A minibinder for a Streptomyces glycan-binding domain

The target is an NADase-type glycan-binding domain-containing protein from Streptomyces, and the sequence used here may represent a single domain of it. The site consists mostly of β-strands with some adjoining loops, and it offers exposed backbone, hydrophobic side chains and several charges. The binder is an 88-residue, largely helical minibinder with a short strand.

Target sequence: MTYTFGTPFRLVDLIITNGASVSPEEYTREARALRMDLEVTSADGTVHRSTLTLADKPGAQPFPTGISEVTTVRLTLHSVTGLAAGRHVALAEVEFFQRT

Starting binder sequence: QTYLAAFFERRARLGPDVVPVSGLPNLLKFAQTLGERGREFYRRFQRSPRARALYERYRSLSQEERARFFRDELGPILDRIWEEVRRR

Predicted starting complex, target first:
């Protein structure tokens, strides 16, 4: 998943909601992300790389950052759980926070 | 931890100048589905003409304008509503 922003900003936090997060039964019926690779690109072209470790539970999980002049964020699956034939990896929501 | 709690706890810890980037996610839609506190937050929001008017204006703004407007106008109102819900 790639997010491109029209105006550079200071990224200070992000919140990831794993799976559908609506019910425990629906949550376990899909593959879920356990680790994601985070690539944050600044306006000068610098790329900041890290790995996010997600708890295997429904609901929101915050991840602090601190990267200036962000123009692009790329989230890539690193590892998953619950993968089986016919299943997809569910990621309900990603929210980015800036400091103004 | 619900999405609402995470959202407002991060704002409280990081300060009022910390705001969402890509527009407020469907916070209000999530509120209706995320438990008793979320439904209470939604009810209080809907009963506030000022909060609703600020949210409608927020939705019409550009990314940069949204950030400033959230910091200065909409965010504080939403924070107040959440504090009232949290205290119950």
């Amino acid at each position: 998943m790639t997010y491109t922003f029209g105006t550079p900003f200071r990224l200070v936090d992000l919140i990831i909601t794993n799976g559908a997060s609506v019910s425990p039964e629906e949550y376990t019926r899909e593959a879920r992300a356990l680790r994601m690779d985070l690539e944050v690109t600044s306006a000068d072209g610098t790329v900041h790389r890290s790995t996010l470790t997600l708890a295997d539970k429904p609901g929101a999980q915050p991840f602090p950052t601190g990267i200036s002049e962000v123009t692009t964020v790329r989230l890539t699956l690193h590892s998953v759980t619950g993968l089986a034939a016919g299943r997809h990896v569910a990621l309900a929501e990603v929210e980015f926070f800036q400091r103004t | 931890q619900t999405y609402l709690a995470a959202f407002f706890e991060r704002r409280a810890r990081l300060g009022p100048d910390v705001v969402p980037v890509s527009g407020l996610p469907n916070l209000l839609k999530f509120a209706q589905t995320l438990g008793e506190r979320g439904r209470e937050f939604y009810r209080r929001f809907q009963r506030s003409p000022r909060a609703r008017a600020l949210y409608e204006r927020y939705r019409s703004l550009s990314q940069e304008e949204r950030a400033r407007f959230f910091r200065d106008e909409l965010g504080p109102i939403l924070d107040r509503i959440w504090e009232e819900v949290r205290r119950r």

All structures and binding changes described here come from computational prediction, and none from laboratory measurement.

In the starting model, the binder's strand pairs with the target's, V19 forming a backbone hydrogen bond with target Q98 and V21 with target F96. Just before this strand, binder D17 forms a salt bridge with target R99 and hydrogen bonds with T100. The binder's first helix lies alongside, with Y3 against target E95, F7 against F97 and R10 paired with D13. Farther out, F30 in the second helix rests on target E93, and Q63 in the fifth helix bonds to the backbone of target G6 and T7.

The first variant, P20→E, is predicted to weaken binding greatly. Binder P20 lies in the strand and only brushes target E95 through Q98. The variant yields no reliable model of the complex, so any explanation is tentative. Proline may hold the strand in a useful shape, and glutamate would also bring a negative charge near target E95.

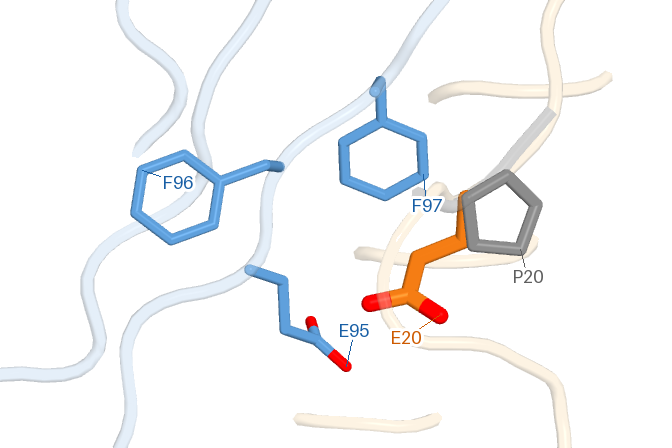
P20→E beside target E95, F96 and F97, with the old side chain gray, the new one orange and the target's residues blue. Only one of the repeated predictions is pictured each time, with dashes for its possible hydrogen bonds; the text counts only contacts that most of the models share.

With D17→S and A67→E together, predicted affinity falls sharply. Serine cannot keep the salt bridge from binder D17 to target R99, while glutamate puts a larger, charged group in the fifth helix, where A67 grazes target Q98 and T100. The binder's placement becomes uncertain, and either substitution could be responsible.

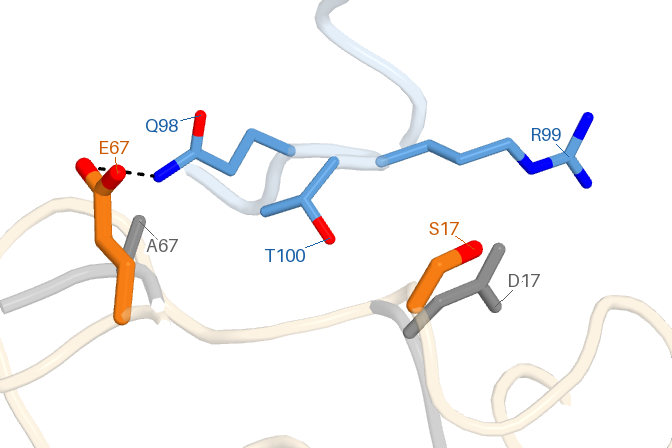
D17→S and A67→E with target Q98, R99 and T100.

The pair L14→P and Q63→F comes out far behind in the prediction, again without a dependable structure. Binder L14 sits in the first helix against target D13, and proline tends to disrupt helices. Phenylalanine at 63 lacks the amide with which glutamine can bond to the target's loop backbone. Both are plausible costs, and this variant cannot separate them.

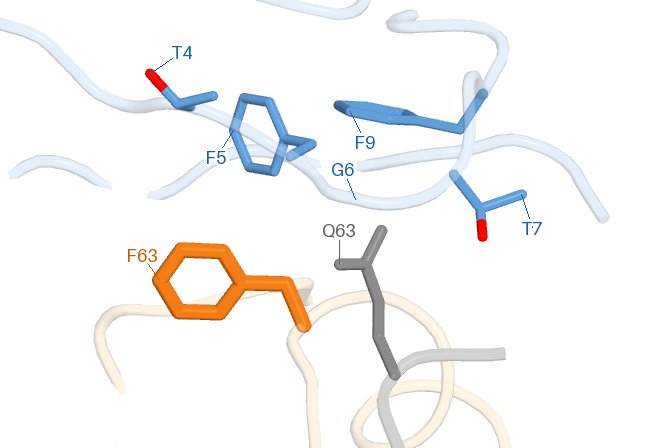
Q63→F beside target F5, G6, T7 and F9.

For R11→N, predicted affinity is much lower. Binder R11, in the first helix, makes only glancing contact with target F97, and the variant cannot be placed with confidence. So light a contact does not explain the loss, though asparagine's poorer fit to helices may contribute.

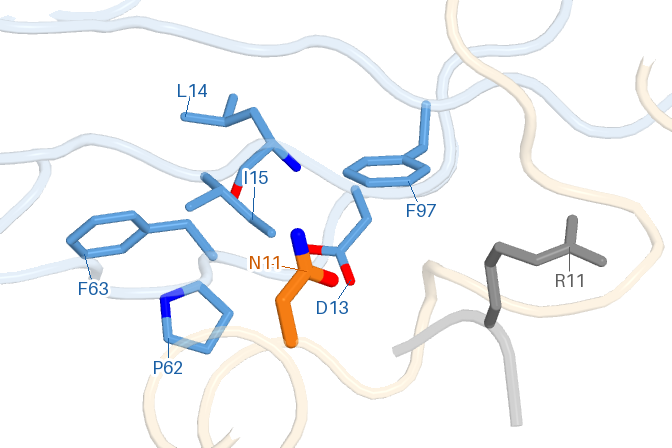
R11→N laid onto the earlier design's pose, with target D13, I15, P62 and F97.

Combining A6→I with R11→L is predicted to weaken binding severely, and no trustworthy complex emerges. Binder A6 just reaches target I15 and A60, where a branched side chain might not fit. Leucine suits helices well, so helix preference cannot account for both variants at position 11. They share the loss of arginine, which may matter in itself, although A6→I clouds the comparison.

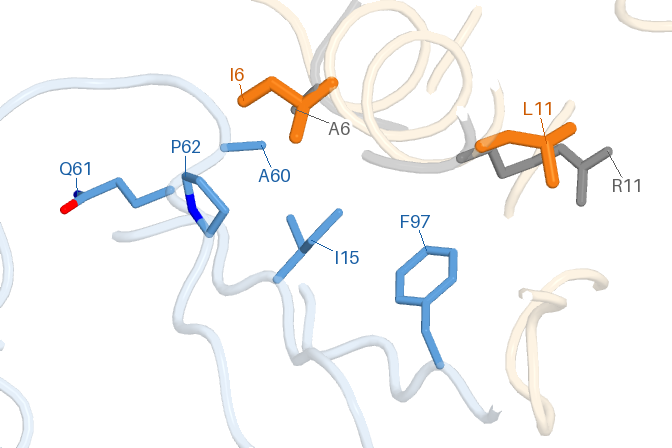
A6→I and R11→L with target I15, A60, P62 and F97.

The substitution F30→D is predicted to strengthen binding. Binder F30 leans on target E93, whereas the aspartate makes no consistent contact with the target. An aromatic ring is a poor partner for a carboxylate, so removing it may let E93 stay better hydrated. The new residue shares E93's charge, however, and its contacts offer no direct explanation for the gain. This variant becomes the best design so far, and D30 is carried forward.

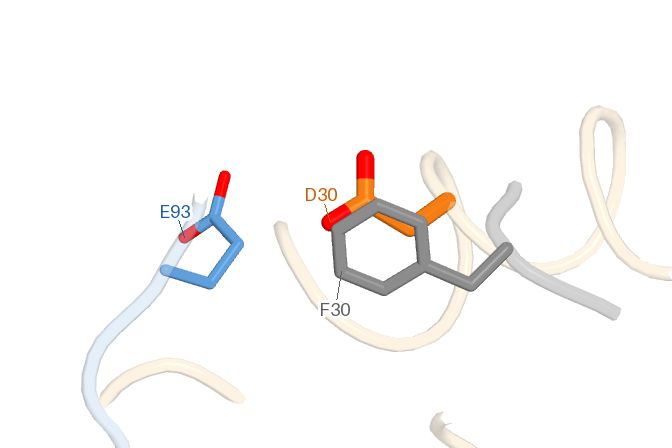
F30→D near target E93.

When Q1→F and L24→F are added, predicted affinity falls. The backbone hydrogen bond from binder residue 1 to target A60 disappears, and the phenylalanine merely skims G59 and A60. In the second helix, F24 gives up leucine's faint contact with target E95, and binder V19 also leaves target T100. Neither ring seems to find a surface to settle on, and both are dropped.

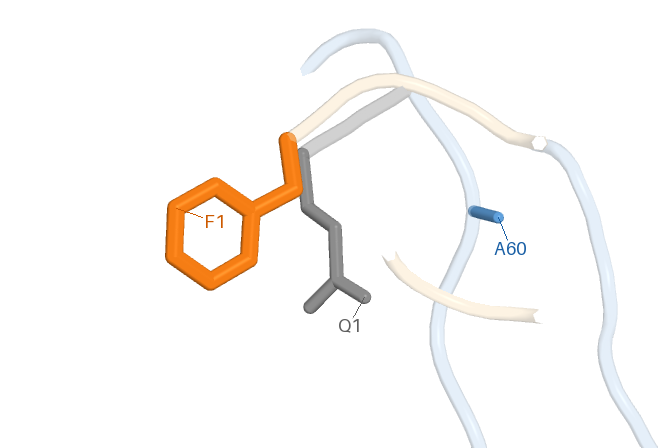
Q1→F beside target A60.

Y3→T leaves predicted affinity about the same. In the best design so far, binder Y3 lies against target I15 and A60. Threonine instead forms a hydrogen bond with target T17, and binder D17 gains contact with R99. The new interactions appear to offset the lost ones, suggesting that the ring is dispensable, but tyrosine stays for now.

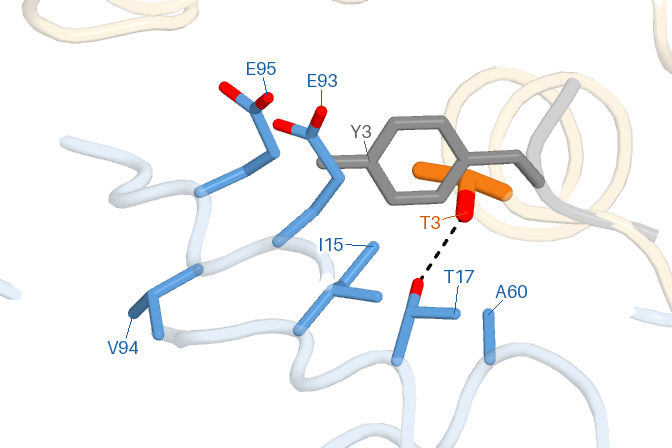
Y3→T with target I15, T17, A60, E93 and E95.

L14→Q makes no clear difference in the prediction. Binder L14 rests on target D13, while glutamine only grazes V12 and D13. Nearby, binder R10 shifts from target P62 to F97, V18 loses contact with F97, and the salt bridge from D17 to target R99 is lost. These interactions seem to tolerate some rearrangement. Leucine is retained.

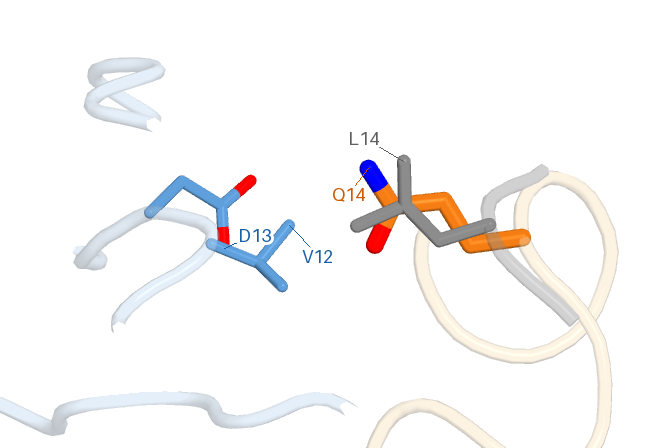
L14→Q beside target V12 and D13.

With R10→I and S22→Y, predicted affinity rises. Binder R10 forms a salt bridge with target D13 and lies over I15 and P62, whereas isoleucine nestles against D13, I15 and F97. On the binder's strand, S22 scarcely reaches target E95, but tyrosine spreads across target Y3, F5 and F96. Binder L14 trades its contact with D13 for a backbone hydrogen bond to target R99, and R71 loses a hydrogen bond to T100. Covering more hydrophobic surface probably outweighs the lost salt bridge, though the share of each substitution is unknown. Both enter the best design so far.

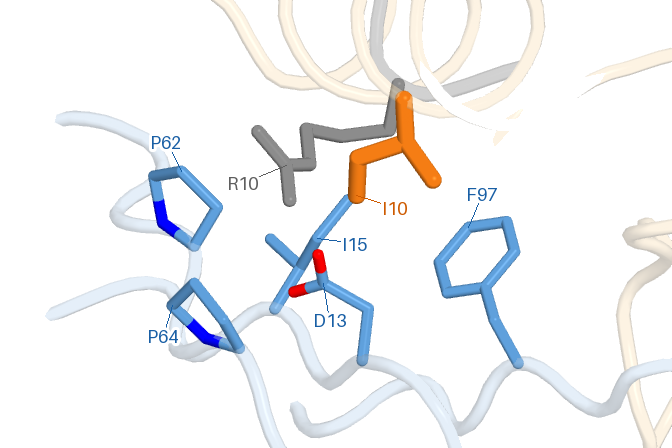
R10→I with target D13, I15, P62 and F97.

A variant carrying L14→V and Y22→N comes out behind in the prediction. Valine keeps the backbone hydrogen bond to target R99, but asparagine only brushes F5, E95 and F96, leaving the aromatic patch largely uncovered. Binder Y3 also loses a hydrogen bond to target E95, and V18 its contact with R99. The missing tyrosine ring is the likelier cause, although valine's weaker preference for helices could contribute. Neither change is kept.

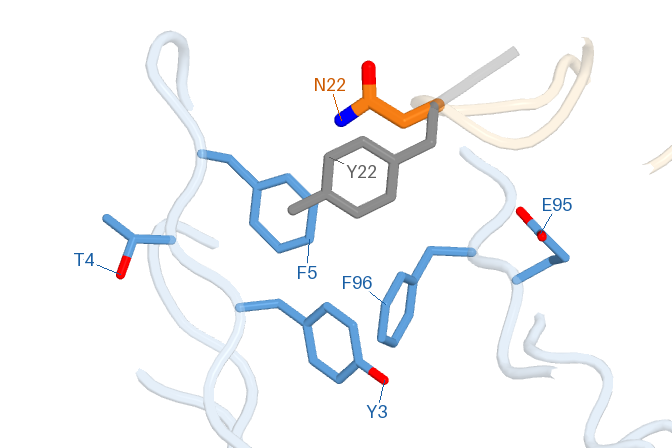
Y22→N beside target Y3, F5, E95 and F96.

Predicted affinity drops steeply with V19→E and A67→S. Binder E19 preserves valine's backbone pairing with target Q98 and its contacts with Q98 and T100, and it adds a further hydrogen bond to Q98. S67 moves against T100 and P20 against F97, while binder Y3 and V18 lose their links to target E95 and R99. These shifts do not readily explain so large a loss. Glutamate may be costly to shield from water here and favors strands less than valine, but the serine cannot be ruled out.

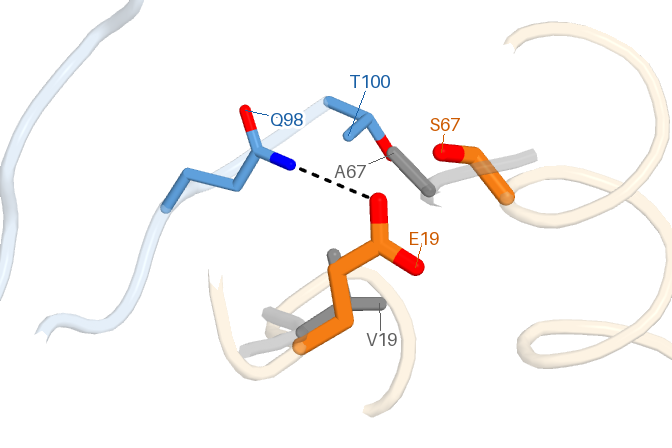
V19→E and A67→S with target Q98 and T100.

R71→Y is predicted to weaken binding. This position in the binder's fifth helix makes only marginal contact with target T100, whether it holds arginine or tyrosine, so the contacts leave the result unexplained. Because T100 ends the modelled chain, a positive charge near its terminal carboxylate may help. Arginine stays.

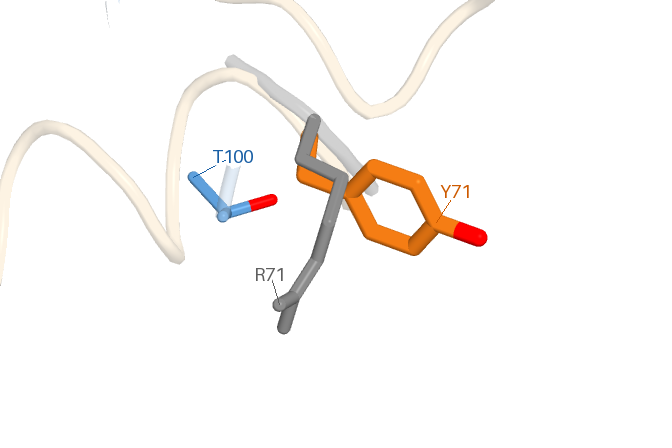
R71→Y near target T100.

L34→F with E64→D has no appreciable effect on predicted affinity. In a binder loop, phenylalanine makes fuller contact with target V22 than leucine does. In the fifth helix, the shorter aspartate loses the hydrogen bond and close contact that E64 has with target T7. The effects may cancel, or both may be small, and neither substitution is adopted.

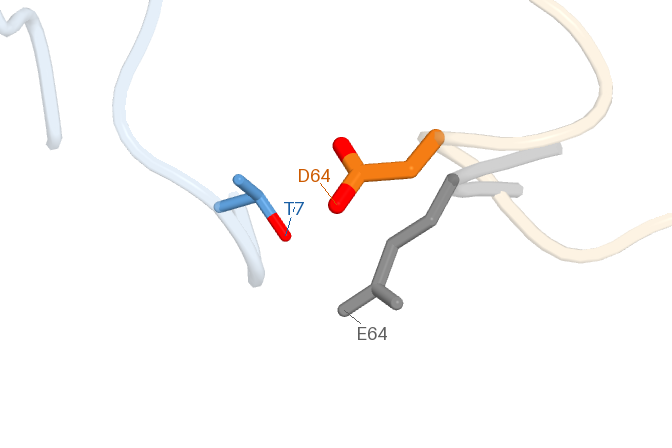
E64→D beside target T7.

The variant Y3→R comes out ahead in the prediction. Binder Y3 at this stage touches target I15 and E95 and forms a hydrogen bond with E95. Arginine lies along target T17 and E93 and forms salt bridges with both E93 and E95. Binder Y22 gains contact with target V94 and a backbone hydrogen bond to F96, and Q63 meets F5, while L14 loses its bond to R99. Since threonine at position 3 made no clear difference, the benefit probably comes from matching the acidic patch with a long, positive side chain. R3 joins the best design so far.

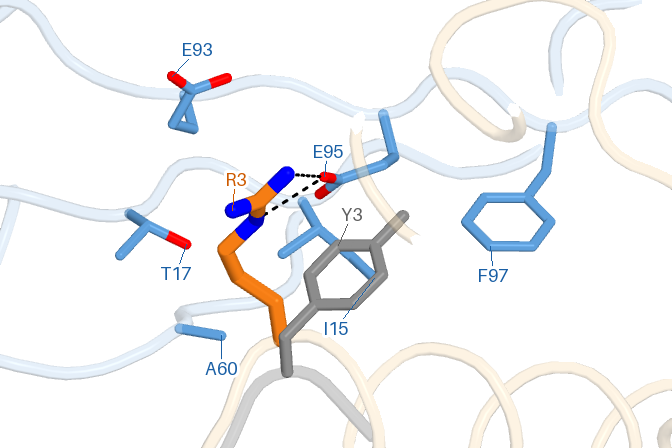
Y3→R with target I15, T17, E93 and E95.

After D17→E, predicted affinity is essentially unchanged. The longer side chain loses the salt bridge to target R99 but keeps the backbone hydrogen bonds with T100. As with L14→Q, the salt bridge appears expendable, though both variants keep an acid at binder position 17. Aspartate is retained.

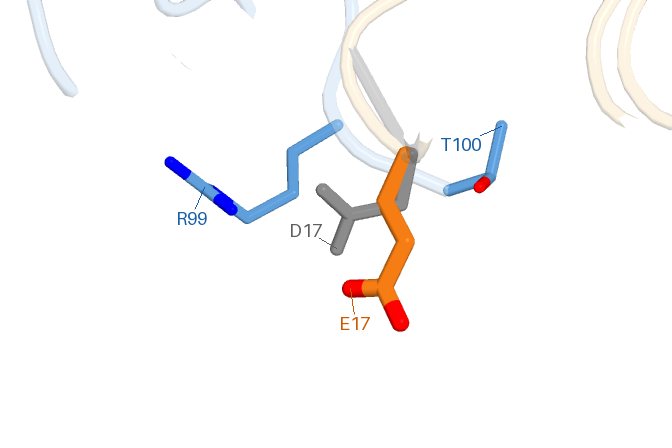
D17→E with target R99 and T100.

The best design overall carries Y3→R, R10→I, S22→Y and F30→D. Its predicted affinity is far higher than that of the starting binder, and its interface is modelled with confidence.

Final binder sequence: QTRLAAFFEIRARLGPDVVPVYGLPNLLKDAQTLGERGREFYRRFQRSPRARALYERYRSLSQEERARFFRDELGPILDRIWEEVRRR

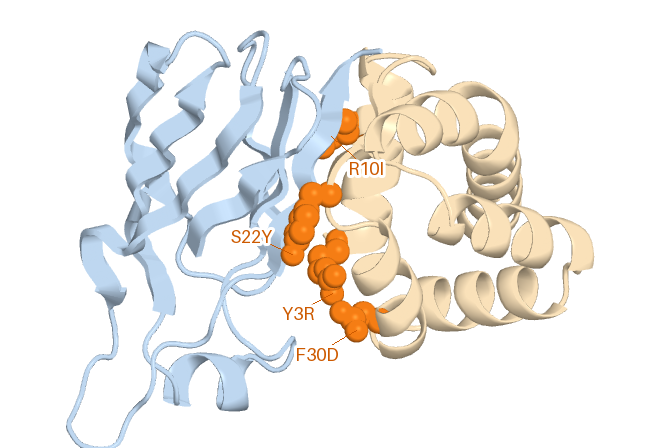
The whole final complex, with the target pale blue, the binder pale orange and the side chains that differ from the start as orange spheres.

The predictions favor a binder whose strand pairs with target F96 and Q98 through V19, V21 and Y22, with the preceding loop bonded to T100. They favor nonpolar side chains along this strand and an aromatic ring at 22 to cover target Y3, F5 and F96. From the first helix, the best model uses F7 and I10 to cover target F97 and I15, R13 to pair with D13, and a long, positive side chain at 3 to engage E93 and E95. At its edge, Q63 and E64 meet the target loop around T7.

The predictions also favor keeping P20, R11 and R71, despite their light contacts, and prefer aspartate to phenylalanine at 30, even though it sits near the like charge of target E93. They argue against glutamate at 20 and, less certainly because the changes came in pairs, against glutamate at 19, proline at 14, serine at 17, larger residues at 6 and 67, and phenylalanine at 1, 24 or 63.